# Designing a minibinder against UPF0102 protein EYP17_01920

The target was the bacterial UPF0102 protein EYP17_01920: MKRTERGKFGEDVAVRWLEGKGIKILAKNFKVRGGEVDLVAQEGDVLAFVEVKTGRPWAFGPPESWVTPRKRKHLVRAARSYLAKNPWDGEVRFDVLAVEVRGDEVHVRHLRDAFRPE

The starting minibinder was: PPKPGEVTRDPNGAEAFVPPARSIIAMYERRVARAARRSPAEYRSLTRRLRFARRELRESRREARGERHGGRRR

Computed backbone of the complex, before any changes:
Amino acid sequence: MKRTERGKFGEDVAVRWLEGKGIKILAKNFKVRGGEVDLVAQEGDVLAFVEVKTGRPWAFGPPESWVTPRKRKHLVRAARSYLAKNPWDGEVRFDVLAVEVRGDEVHVRHLRDAFRPE
Amino acid sequence: PPKPGEVTRDPNGAEAFVPPARSIIAMYERRVARAARRSPAEYRSLTRRLRFARRELRESRREARGERHGGRRR
């Protein structure tokens, strides 16, 4: 559950962006023991588990560094629990969506397929 | 320079987009107004988020101009 106004802001912007692209939001803040995902979204035949990051500039290194190993474990655990309750026979993907305020602008960056389990 | 609303791609392959800042503020203003008639809890939550968004933009503008954002009284 998001507890800060920054986290809620980032999530609101992320949802607006995804929905504006025709991507369907299936769940927000899905939590299980040892796992959490900010958004579960459907992009065509792909079910995406999305981590939303807010605040800092992300002049990030390679895509695999955008999500820590611990965060990857938490995302994967949440995804497995979600899929047990909501069977899906298409592709599954893990994404990062970054929201940053810079100057008088709000910058959104959506990295599809940020990491793969295993 | 990229135009507001233009979709581009950054060096890591992420899809990048810069929504107009005013459209984000307008979204919150509409949600606050709607919640005022329906849900005191939602109204308070959305009002805090609107206040947060406005403050972040003001502070970000000051930093972009090279000014220190305010915290001092003297």

All structures were computer models, and all effects on binding were predicted from them rather than measured.

## The binder's strands

With tyrosine in place of both Ala16 and Pro19 in the binder's second strand, the design was predicted to bind better than the start. Ala16 had only grazed the target, whereas Tyr16 lay against target His107 and Arg109 and hydrogen-bonded to the histidine. Pro19 had rested on target Val106 and Val108. Tyr19 kept the Val108 contact, reached Val13, Arg16 and the Trp17 backbone, and formed a backbone hydrogen bond with Val106. Proline has no amide hydrogen to donate, so replacing it plausibly extended the strand pairing. The substitutions shared the credit, and this design became the baseline.

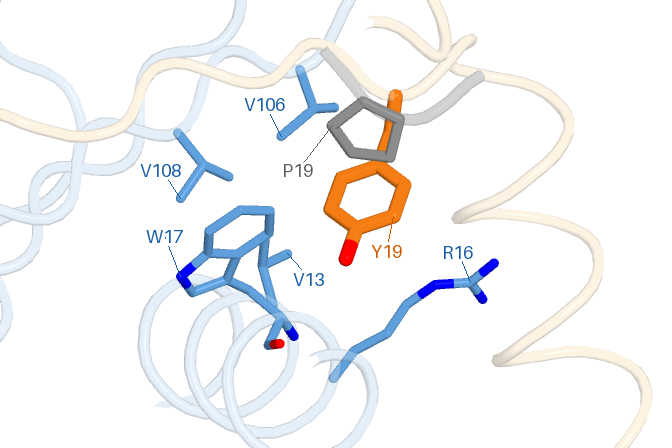
Tyrosine in place of Pro19, with the old side chain gray, the new one orange, and target Val13, Arg16, Trp17, Val106 and Val108 blue. Each close-up shows one of several predicted models, with close polar atoms joined by dashes; the text goes by what most predictions agree on, which may be fewer bonds.

With isoleucine in place of Arg9 and aspartate in place of Glu63, the binder was predicted to perform on a par with the baseline. Arg9, in the first strand, had sat near the like-charged target Arg112, but removing it brought no evident benefit. Neither Ile9 nor either acid at position 63, in the second helix, made lasting target contact.

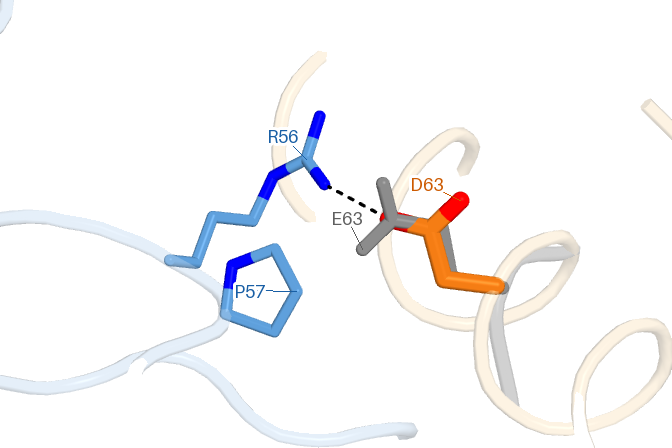
Aspartate in place of Glu63, shown with target Arg56 and Pro57.

The binder was then given tryptophan in place of Glu15 and threonine in place of Tyr16, and its predicted grip stayed much as it was. Glu15 had formed salt bridges with target Lys21 and Arg112. Trp15 lay against those residues instead, keeping the Trp17 contact and the backbone bond to His110. Thr16 gave up the tyrosine's hold on target His107. Either these changes mattered little or the larger ring offset the losses.

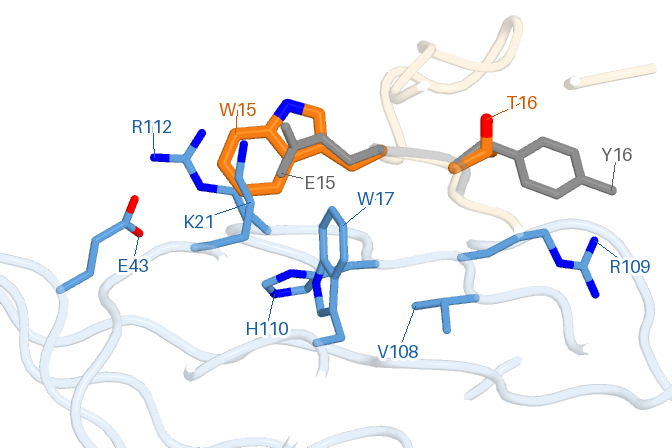
Tryptophan in place of Glu15 and threonine in place of Tyr16, with target residues including Trp17, Lys21, Arg109, His110 and Arg112.

## The helical face

Aspartate in place of Met27 and leucine in place of Glu56 left predicted binding essentially unchanged. In the binder's first helix, Met27 had leaned on target Arg16, which the shorter aspartate hardly reached. In the second, Leu56 traded a salt bridge with target Arg6 for nonpolar contact with Phe9 and Val101. The baseline was retained.

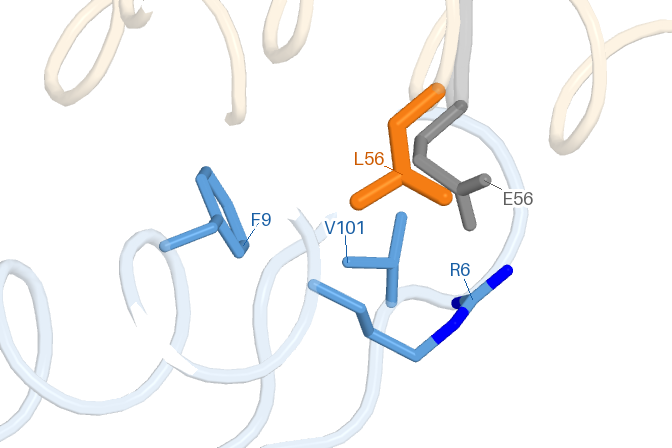
Leucine in place of Glu56, with target Arg6, Phe9 and Val101.

The modelled grip of a design with lysine in place of Arg48 and glutamine in place of Glu56 neither tightened nor loosened. Both basic residues at binder position 48 merely brushed target Glu5. Neutral Gln56 lost the salt bridge to target Arg6, although binder Glu63 gained one with target Arg56, which may have compensated.

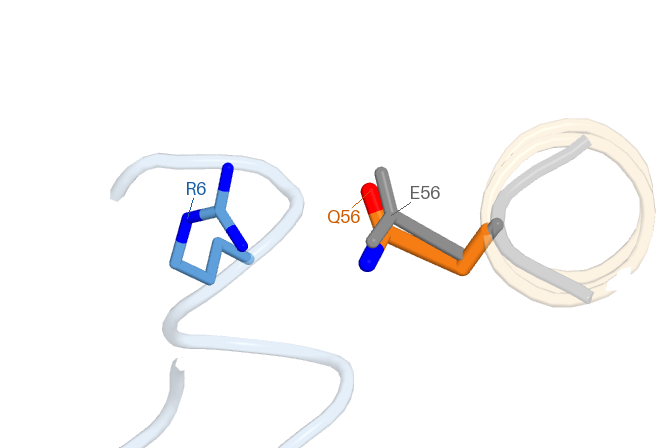
Glutamine in place of Glu56, with target Arg6.

With alanine in place of Glu56 and glutamine in place of Arg74, the interface was expected to bind no differently. Binder position 74, at the end of the tail, stayed clear of the target. Ala56 lost the bridge to target Arg6 with no new contact of substance, suggesting that it was dispensable. Exposed salt bridges often add little, because water solvates the separated charges well.

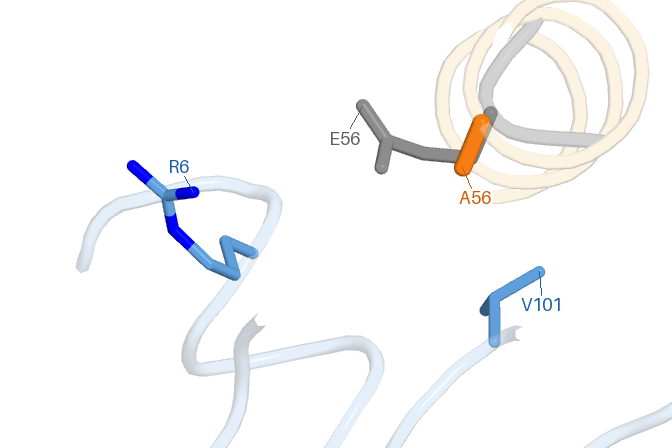
Alanine in place of Glu56, with target Arg6 and Val101.

## The second strand and the neighboring helices

With histidine in place of Tyr19 and asparagine in place of Ala21, the binder was predicted to perform far worse than the baseline. His19 kept the backbone bond to target Val106 and still touched Arg16, but lost Val13, Val108 and the hydrogen bond to Trp17. Asn21, at the start of the first helix, met target Asp104 just as alanine had. The smaller, more polar ring at 19, leaving the valines less covered, was therefore the likelier cause.

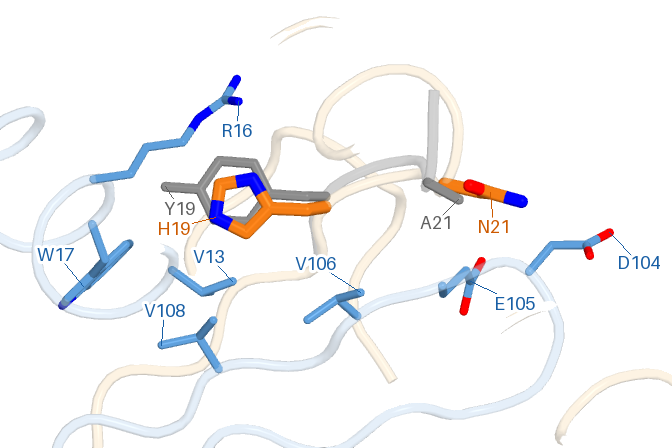
Histidine in place of Tyr19 and asparagine in place of Ala21, with target residues including Val13, Arg16, Trp17, Asp104, Val106 and Val108.

The binder was next altered with glutamine in place of Val18 and lysine in place of Arg49, which kept its computed grip about the same. Gln18 still met target His107 but lost Glu105. Lys49, in the second helix, preserved the arginine's contact with target Lys8 and its salt bridge to Asp12, so either positive side chain appeared to serve.

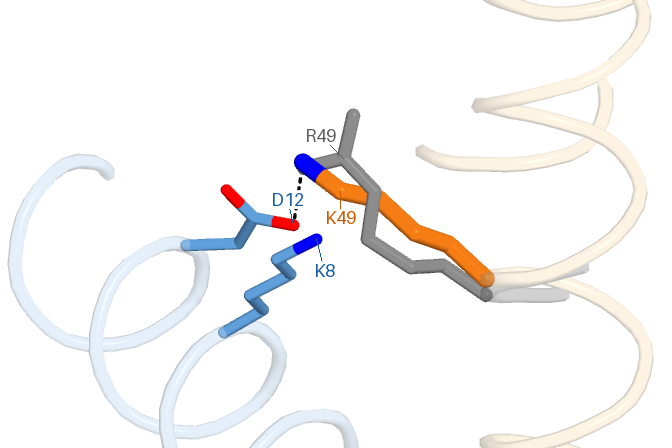
Lysine in place of Arg49, with target Lys8 and Asp12.

Leucine in place of Val18 and glutamate in place of Arg72 made no appreciable difference to predicted binding. Like glutamine, Leu18 kept target His107 and let go of Glu105, suggesting that this strand position accepted polar and nonpolar residues alike. The charge reversal at 72 lay in the binder's tail, which had no stable hold on the target.

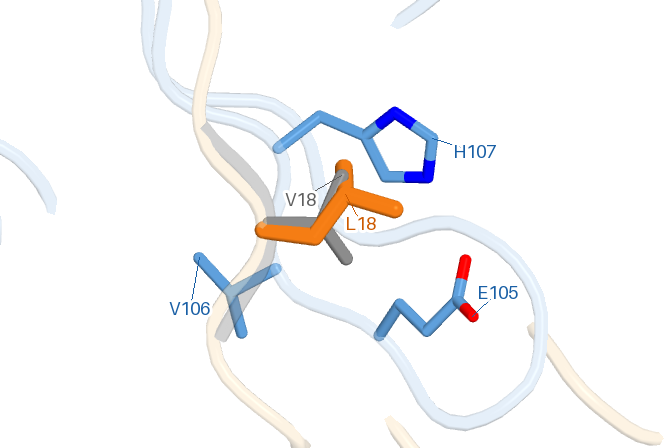
Leucine in place of Val18, with target Glu105, Val106 and His107.

The predicted grip of a design with phenylalanine in place of Ala21 and arginine in place of Leu57 tightened. Ala21 had touched only target Asp104. Phe21 kept that contact, including its backbone hydrogen bond, and extended to Phe9, Val101 and Val106, a hydrophobic patch well suited to an aromatic ring. In the second helix, Leu57 had scarcely reached the target, while Arg57 formed a salt bridge with Asp104. Either or both could have supplied the gain, and the pair joined the two tyrosines in the new baseline.

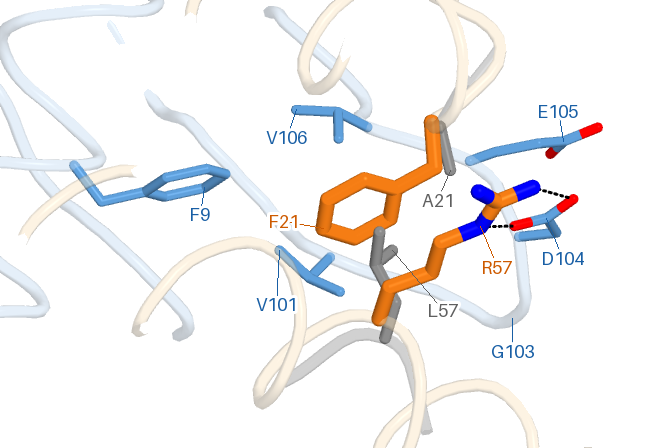
Phenylalanine in place of Ala21 and arginine in place of Leu57, with target residues including Phe9, Val101, Asp104 and Val106.

With asparagine in place of Phe21 and glutamate in place of Arg57, the interface was predicted to bind worse. Asn21 held on to target Asp104 and Val106 but lost Phe9 and Val101. Glu57 gave up the salt bridge and brought a negative charge near target Asp104. Both changes were plausibly unfavorable, and their effects could not be separated.

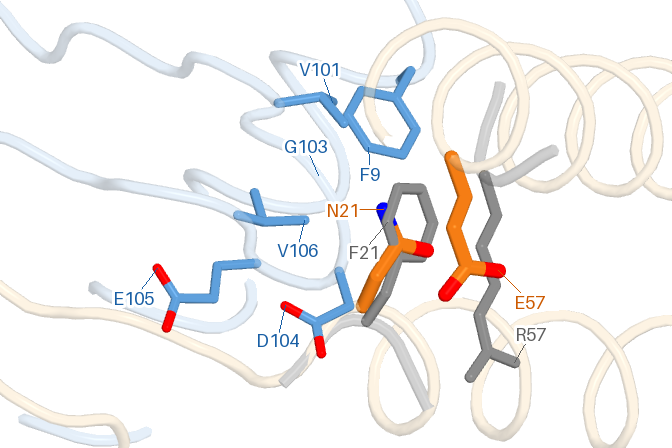
Asparagine in place of Phe21 and glutamate in place of Arg57, with target residues including Phe9, Val101, Asp104 and Val106.

## The helices and their flanking strands

With asparagine in place of Tyr16 and glutamate in place of Ile24, the binder was expected to perform far worse than the baseline. Asn16 lost target His107 but hydrogen-bonded to Arg109. Ile24, in the first helix, had nestled against target Phe9, Val13 and Val106. Glu24 lost the valines and formed a salt bridge with Arg16, while binder Tyr19 came away from target Val13, Arg16 and Val108. Since the earlier design with Thr16 had held up, a charge disrupting this nonpolar cluster was the more probable explanation.

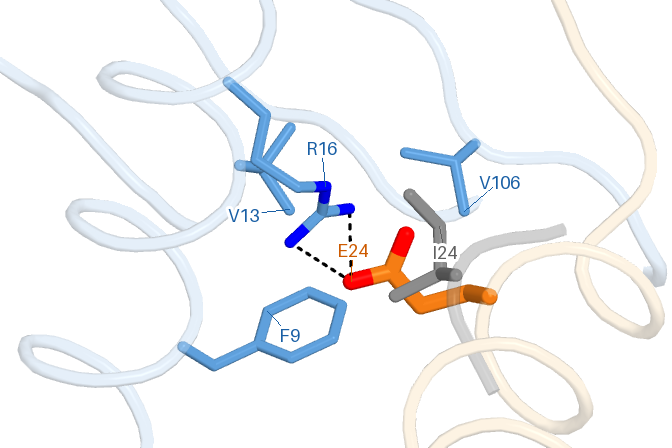
Glutamate in place of Ile24, with target Phe9, Val13, Arg16 and Val106.

The binder then received alanine in place of Arg31 and valine in place of Glu56, and its modelled grip was maintained. Arg31, in the first helix, had only skimmed target Asp12, so alanine had little to lose. Val56 exchanged the bridge to target Arg6 for contact with Val101, further evidence of a permissive position.

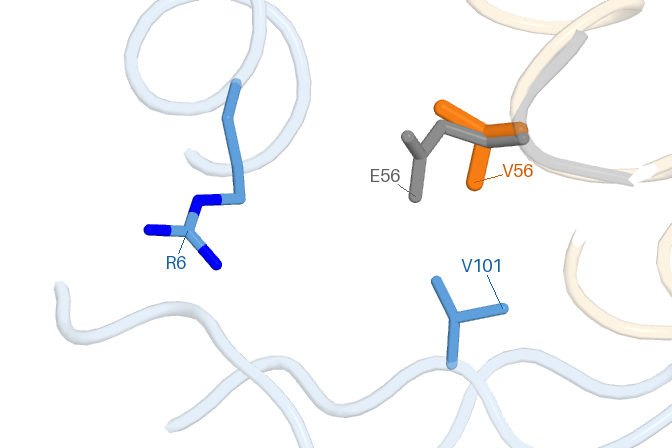
Valine in place of Glu56, with target Arg6 and Val101.

Arginine in place of Phe21 and leucine in place of Met27 greatly weakened predicted binding. Arg21 gained a hydrogen bond to the backbone of target Gly103 but lost Phe9 and Val101. Leu27 and binder Ser23 both drew away from target Arg16, and Glu56 lost its bridge to Arg6. The design with Asp27 had survived losing the methionine, which pointed toward the replacement of the aromatic ring with a charge.

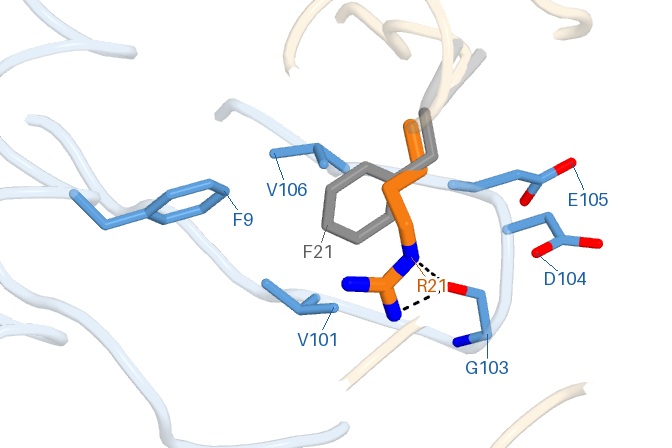
Arginine in place of Phe21, with target residues including Phe9, Val101, Gly103, Asp104 and Val106.

The computed grip of a design with alanine in place of Arg61 and phenylalanine in place of Arg73 was neither tighter nor looser. Ala61, in the second helix, lost a salt bridge to target Asp104, perhaps cheaply because binder Arg57 also paired with that acid. Tail position 73 made no consistent contact before or after.

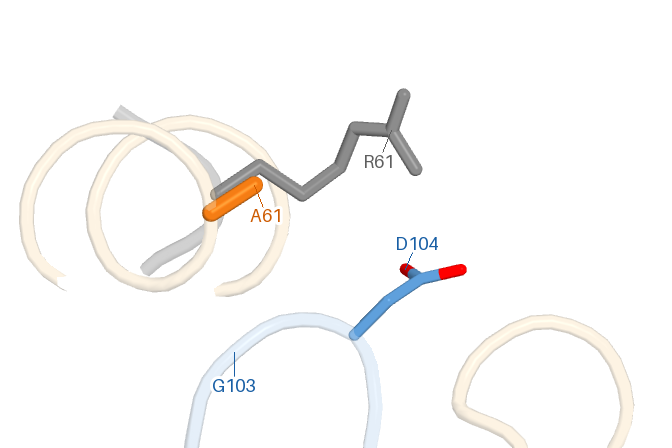
Alanine in place of Arg61, with target Gly103 and Asp104.

With lysine in place of Asp10 and arginine in place of Phe21, the interface was predicted to bind far worse. Lys10, in the first strand, lost the aspartate's salt bridge to target Arg109. Arg21 again bonded to the target's Gly103 backbone and this time kept Val101, but still missed Phe9. The repeated large loss implicated Arg21, although it was never tested alone.

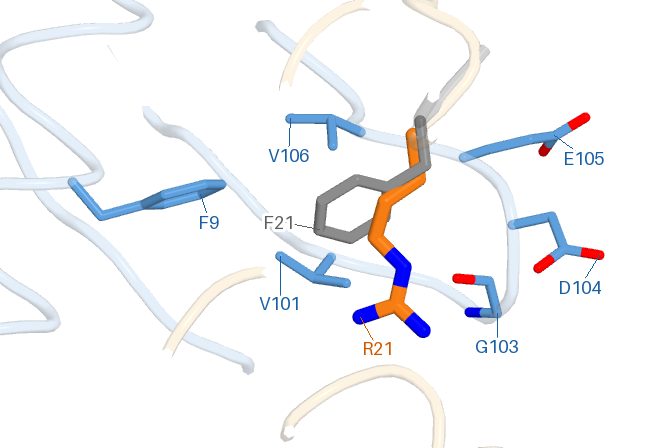
Arginine in place of Phe21, with target Phe9, Val101 and Gly103 through Val106.

With isoleucine in place of Tyr16 and valine in place of Arg73, the binder was predicted to match the baseline. Ile16 rested on target Arg109 but lost His107, and Val73 stayed away from the target. As with threonine, this suggested that Tyr19 had contributed more than Tyr16 to the first improvement.

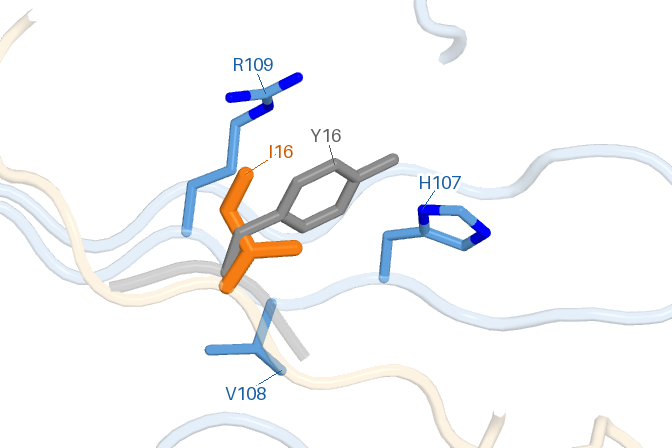
Isoleucine in place of Tyr16, with target His107, Val108 and Arg109.

## The interface as a whole

The best design carried Tyr16, Tyr19, Phe21 and Arg57. It was predicted to bind far better than the start, with a confidently modelled interface.

Its sequence was: PPKPGEVTRDPNGAEYFVYPFRSIIAMYERRVARAARRSPAEYRSLTRRLRFARRERRESRREARGERHGGRRR

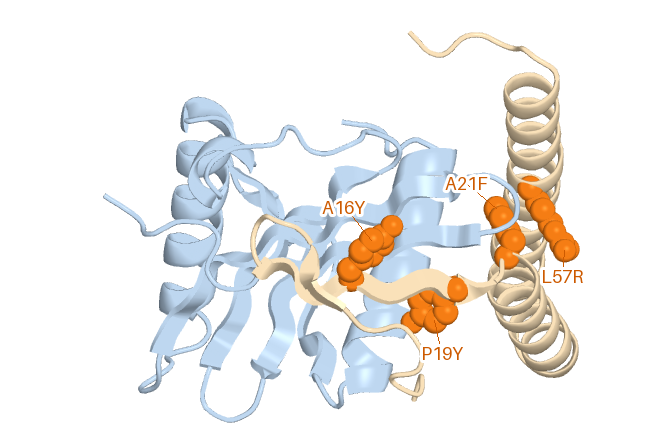
The final complex, with the target pale blue, the binder pale orange and the side chains that differ from the start as orange spheres.

The predictions favored a binder strand paired with the backbone of target Val106, Val108 and His110, beside a well-covered hydrophobic patch of target Phe9, Val13, Val101, Val106 and Val108. Binder positions 19, 21 and 24 appeared to carry that interface, best served by tyrosine, phenylalanine and isoleucine, respectively. At the rim, they were consistent with keeping a positive residue at binder position 57 facing target Asp104, and an acid at 10 facing target Arg109, though neither was tested in isolation.

Binder positions 16, 18 and 56 and the tail accepted varied side chains without predicted gain. What the models disfavored was a smaller polar ring at 19, a polar or charged residue replacing Phe21, or a charge at 24, even when the replacement made a new hydrogen bond or salt bridge.